The binder covers a mostly helical surface of an addiction module antidote protein of the HigA family, from Prevotellaceae. Two stretches of the target chain meet here, placing hydrophobic side chains beside charged ones. The binder is a nanobody, numbered sequentially along its chain rather than by an antibody scheme. All structures and binding outcomes here are computed predictions, not measurements.

Target sequence: MAVHPGMMIKPELDERGISQKEFAKILGTQPSHLSEVLNGKRALTTELAVKIENAIGLPAKILLSAQTQYELESTVEDNQHETVALTIPVRDRNLLQELVRKFGWACVF

Starting nanobody: QVQLQESGGGLVQAGGSLRLSCAASGSLISDYTTTWYRQAPGKQREWVATMLTDDRKVYASSVEGRFTLSRDNAKNTVYLQMNSLKPEDTAVYYCNLTRNGVTYWGQGTQVTVSS

At the start, the nanobody's framework residues Tyr37, Arg45 and Trp47 lie against target Arg16, Gly17, Ile18, Glu22 and Ile26. CDR2 meets target Lys25 and Ile26, while CDR1 and CDR3 reach the backbone of target Asn54 and Glu53. Each step mutates the best design so far.

## Step 1: Thr103→Asp

Thr103, in CDR3, only grazes target Arg16, Ile56 and Gly57. It seems from the prediction that Thr103→Asp is strongly favorable to binding, and it is carried forward. Asp103 forms a salt bridge with Arg16, which probably outweighs the like charge of nearby target Glu12. Elsewhere, binder Gln44 gains a hydrogen bond to the backbone of target Asp14, and binder Arg45 loses its backbone bond to target Gly17.

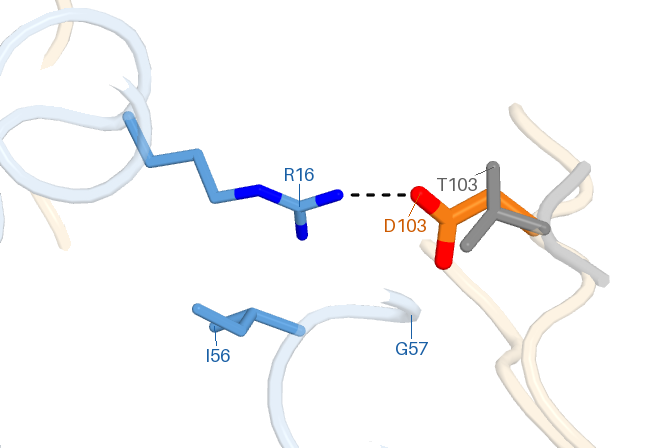
Thr103→Asp beside target Arg16, Ile56 and Gly57, with the old side chain gray, the new one orange and target residues blue. Only one of the repeated predictions is pictured each time, with dashes for its possible hydrogen bonds; the description keeps to bonds found in a majority of the models.

## Step 2: Asn100→His

Asn100, also in CDR3, brushes target Glu53 and Asn54. The predicted binding outlook for Asn100→His is neutral, so Asn stays. Histidine hydrogen-bonds to Glu53, but such a bond may gain little over the ones both groups could make with water.

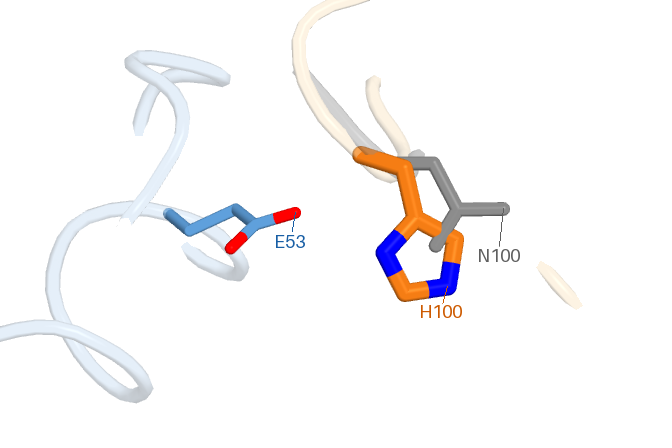
Asn100→His beside target Glu53.

## Step 3: Leu52→Phe + Val102→Arg

Leu52, in CDR2, has slight contact with target Ile26, and Val102, in CDR3, has no steady partner. Predicted binding under this pair is improved, and both are kept. Phe52 packs against target Ile26 and Ala55, whereas Arg102 just skims target Gly57. Binder Arg56 loses a hydrogen bond to the backbone of target Lys25. A ring bridging two hydrophobic residues is a plausible explanation, but this step cannot divide the credit.

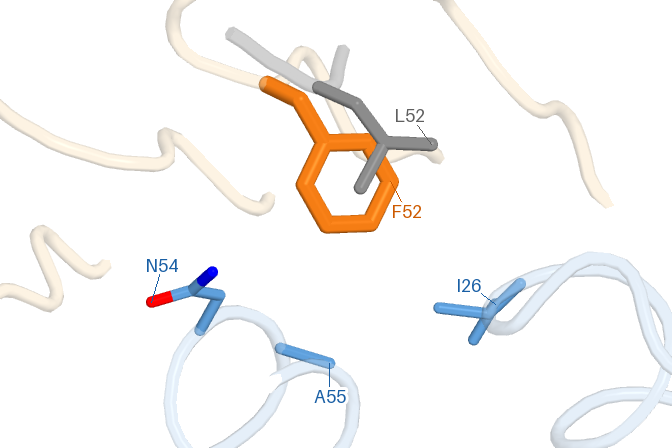
Leu52→Phe among target Ile26, Asn54 and Ala55.

## Step 4: Arg56→His

Arg56, in CDR2, hydrogen-bonds to the backbone of target Ile26. Predicted affinity after Arg56→His stands far below that of the best design so far. His56 finds no steady contact, the nanobody shifts, and binder Val58 no longer packs on Ile26. Histidine is probably too short to replace arginine's bond.

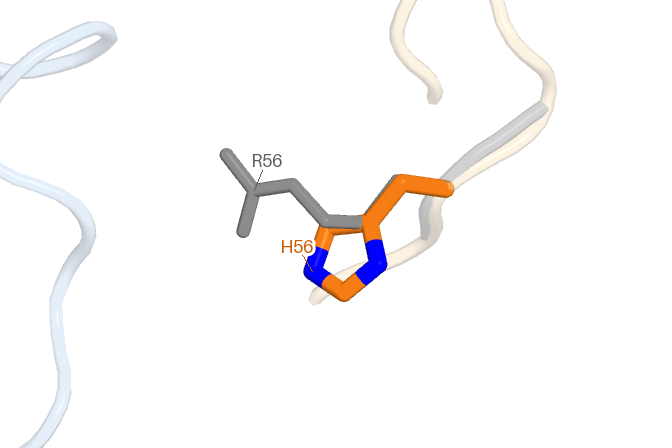
Arg56→His, with the old binder laid onto the new pose.

## Step 5: Phe52→Ile

Phe52 rests on target Ile26 and Ala55. In the model, Phe52→Ile seems unfavorable to binding, so Phe stays. Ile52 scarcely reaches Ile26, and binder Gly101 loses its backbone bond to target Glu53. New contacts, from binder Arg56 to the target Lys25 backbone and from binder Thr98 to target Asn54, do not compensate. The ring's reach appears to matter, beyond hydrophobicity alone.

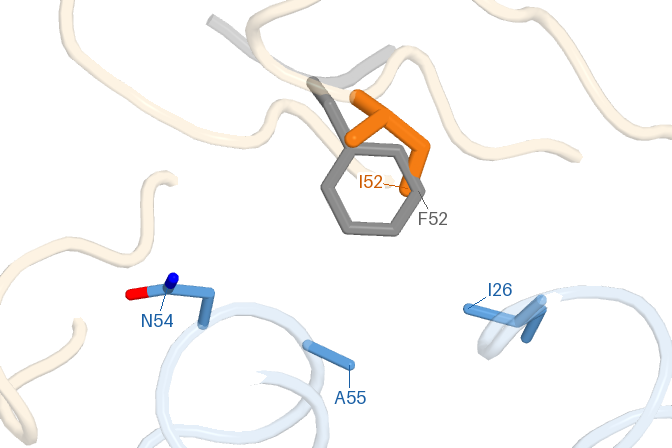
Phe52→Ile among target Ile26, Asn54 and Ala55.

## Step 6: Val58→Glu

Val58, in CDR2, packs against target Lys25 and Ile26. The computed outlook for Val58→Glu is strongly negative, and it is dropped. The variant has no reliable bound arrangement, so its contacts cannot be read. Although glutamate might pair with lysine, a charge pressed against Ile26 is likely costly.

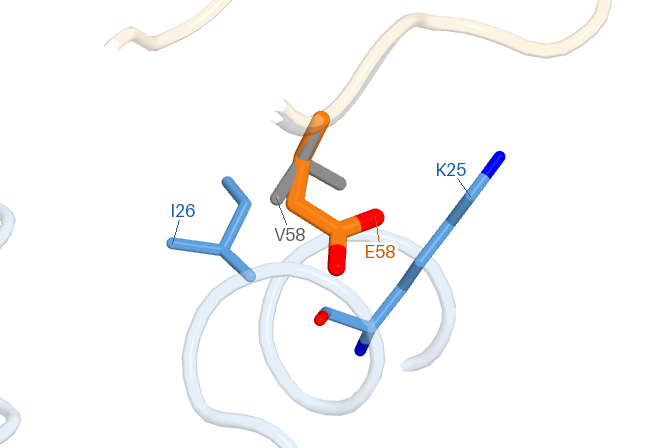
Val58→Glu near target Lys25 and Ile26, laid onto the earlier pose.

## Step 7: Arg56→Glu

This mutation reverses the charge of the binder residue bonded to the target Ile26 backbone. Modelled binding under Arg56→Glu is severely impaired, so Arg stays. No convincing complex emerges. Arginine can donate hydrogen bonds to a backbone carbonyl, which a carboxylate cannot do.

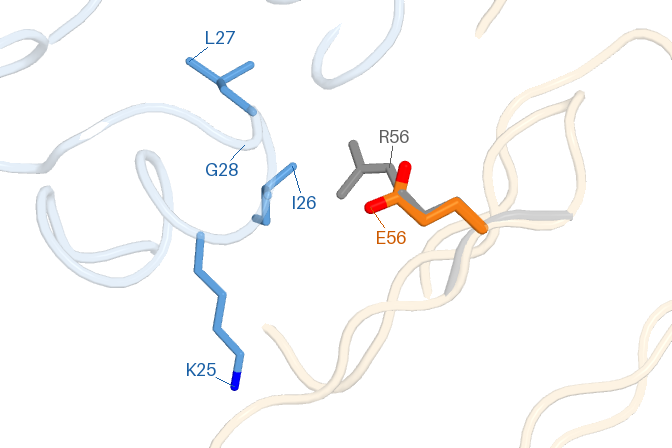
Arg56→Glu near target Lys25, Ile26, Leu27 and Gly28, laid onto the earlier pose.

## Step 8: Tyr59→Trp

Tyr59, in CDR2, uses its backbone to hydrogen-bond to target Lys25. Expected affinity after Tyr59→Trp is about level with the best design so far, which keeps Tyr. Trp59 makes the same bond, and a main-chain contact presumably cares little which ring is attached.

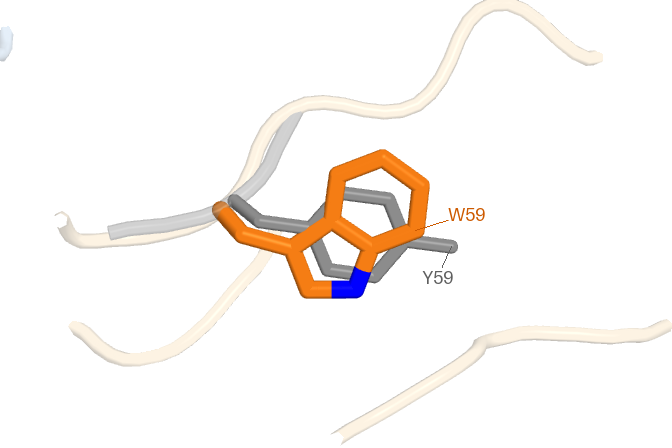
Close-up of Tyr59→Trp on the binder.

## Step 9: Arg56→Tyr

Tyrosine offers a ring and a hydroxyl in place of the arginine that bonds to target Ile26. The prediction makes Arg56→Tyr strongly unfavorable to binding, and it is discarded. The nanobody moves, leaving Tyr56 in glancing contact with target Pro59. A rigid side chain apparently cannot place its donor where flexible arginine does.

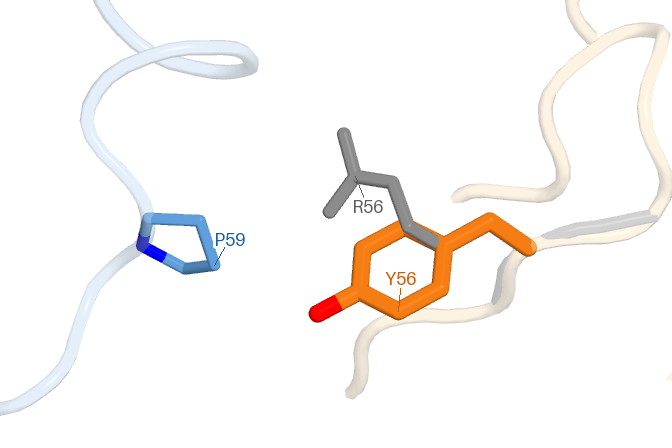
Arg56→Tyr near target Pro59, with the old binder laid onto the new pose.

## Step 10: Val58→Tyr + Asp103→Val

Val58 sits against target Lys25 and Ile26, and Asp103 pairs with target Arg16. The predicted outlook for the pair is strongly negative, and neither is kept. The model cannot place the variant with confidence. Tyrosine may crowd a spot that fits valine, and Val103 cannot bond to arginine through its side chain; either or both could be responsible.

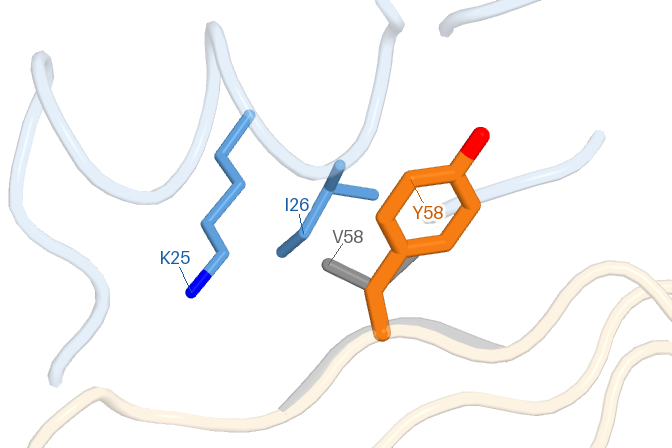
Val58→Tyr near target Lys25 and Ile26, laid onto the earlier pose.

## Step 11: Arg56→Ile

Here the arginine bonded to the target Ile26 backbone becomes a hydrophobic residue. Computed binding under Arg56→Ile is greatly impaired, so Arg stays. No dependable docking is found. Isoleucine has no side-chain donor, and nonpolar bulk seems to be no substitute.

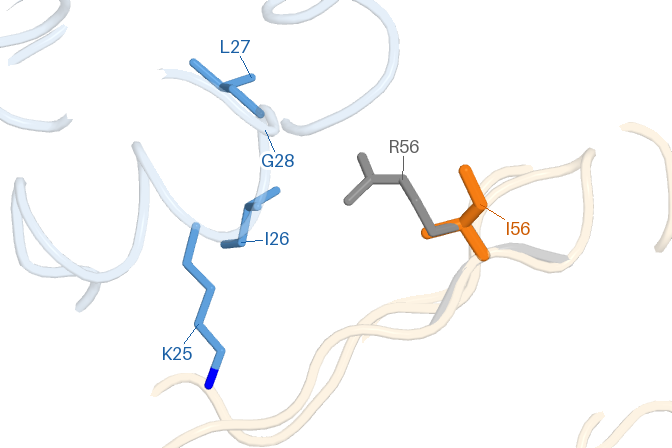
Arg56→Ile near target Lys25, Ile26, Leu27 and Gly28, laid onto the earlier pose.

## Step 12: Arg56→Ser + Gly101→Asp

Arg56 bonds to the target Ile26 backbone, and Gly101, in CDR3, bonds through its own backbone to target Glu53. Predicted affinity after the pair stands far below the best design so far, and both are dropped. The variant's placement is uncertain. Asp101 could repel Glu53, but losing Arg56 may be explanation enough, given the earlier replacements there.

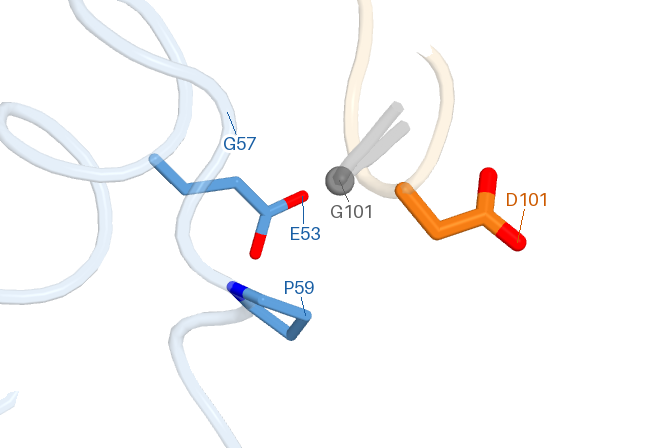
Gly101→Asp near target Glu53, Gly57 and Pro59, laid onto the earlier pose.

## Step 13: Asp103→Ser

Asp103 holds the salt bridge to target Arg16. In the prediction, Asp103→Ser seems inconsequential for binding, so Asp remains. Ser103 hydrogen-bonds to Arg16, suggesting that engaging this arginine matters more than carrying a charge. The contacts do not explain why the original threonine, also a hydroxyl residue, made no such bond.

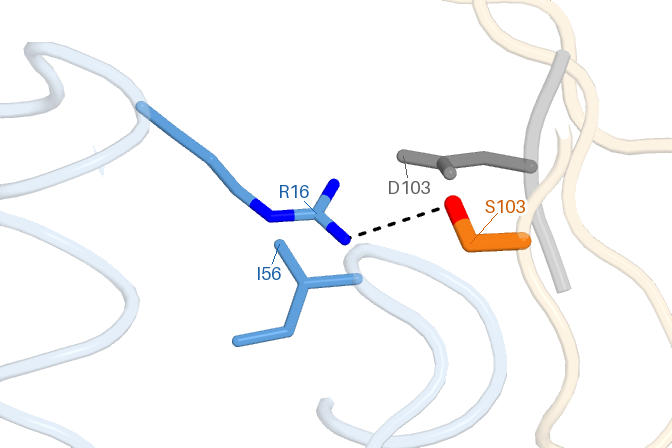
Asp103→Ser beside target Arg16 and Ile56.

## Step 14: Phe52→Leu + Asn96→Trp

Phe52 covers target Ile26 and Ala55, while Asn96, in CDR3, lightly touches target Arg16. The modelled outlook for the pair is strongly negative, and neither is retained. Leu52 only grazes Ile26. Trp96 packs on Arg16, and binder Arg45 gains a hydrogen bond to the target Glu15 backbone. Lost packing at position 52 probably contributes, though the bulky tryptophan may also disturb the fit.

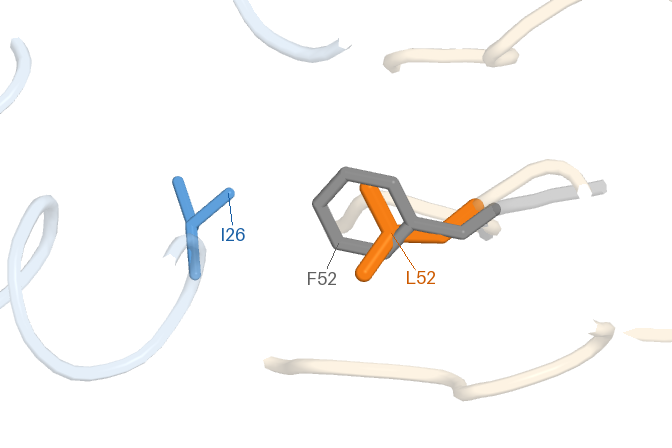
Phe52→Leu beside target Ile26, with the old binder laid onto the new pose.

## Step 15: Phe52→Val + Asn96→Asp

The same two binder positions change: Phe52, on target Ile26 and Ala55, and Asn96, at the edge of target Arg16. Predicted binding under this pair is sharply impaired, and it is set aside. Val52 hardly meets Ile26, while Asp96 forms a salt bridge with Arg16. Binder Thr50 and Thr98 gain packing on target Ile26 and Ile56 respectively, and binder Arg56 bonds to the target Lys25 backbone. These additions do not explain the decline. The missing ring may, though Asp96 could carry its own cost.

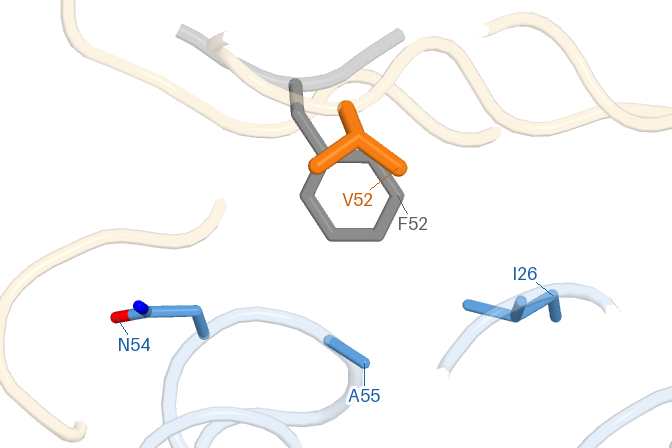
Phe52→Val among target Ile26, Asn54 and Ala55.

## Step 16: Thr98→Val

Thr98, in CDR3, lies loosely along the target from Glu53 to Gly57. Predicted affinity after Thr98→Val stands above that of the best design so far, and it is kept. Val98 packs on target Asn54 and Ile56. Exchanging a hydroxyl for a methyl preserves the shape and probably suits the nonpolar surface better.

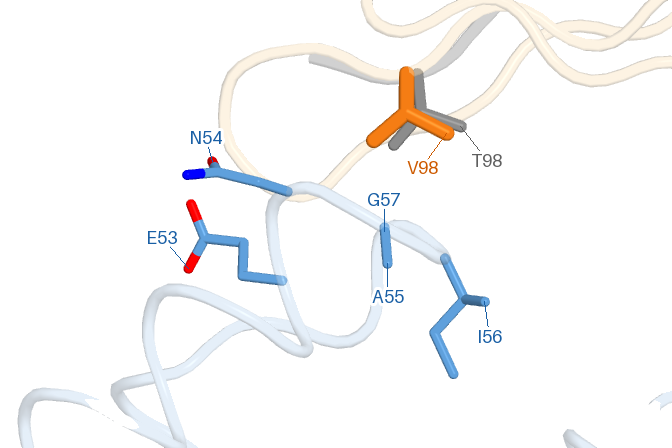
Thr98→Val beside target Glu53, Asn54, Ala55, Ile56 and Gly57.

## What this target wants

The best design overall carries Leu52→Phe + Thr98→Val + Val102→Arg + Thr103→Asp. It is predicted to bind far better than the starting nanobody, with a confidently modelled interface.

Final nanobody: QVQLQESGGGLVQAGGSLRLSCAASGSLISDYTTTWYRQAPGKQREWVATMFTDDRKVYASSVEGRFTLSRDNAKNTVYLQMNSLKPEDTAVYYCNLVRNGRDYWGQGTQVTVSS

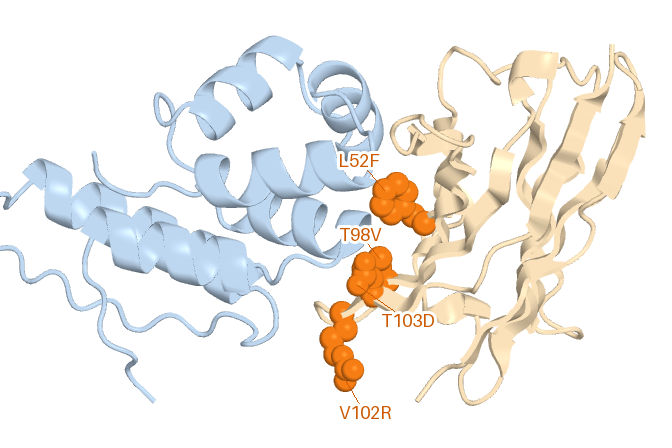
The final complex, with the target pale blue, the binder pale orange and side chains that differ from the start as orange spheres.

The predictions favor nonpolar binder side chains matched to the space available: Phe52 across target Ile26 and Ala55, Val58 against target Lys25 and Ile26, and Val98 against target Asn54 and Ile56. They also favor two polar anchors: binder Arg56 on the target Ile26 backbone, and Asp or Ser at binder position 103 engaging target Arg16. The framework contacts of binder Tyr37, Arg45, Trp47 and Glu64 persist but go untested, and Arg102 is never tested alone.

Binder positions 59 and 100 tolerate the one change tried at each. The predictions argue against replacing Arg56, putting a smaller aliphatic residue at 52, or placing an acid at 58. Bulk at 58 and changes at 96 or 101 are suspect, but appear only alongside other mutations.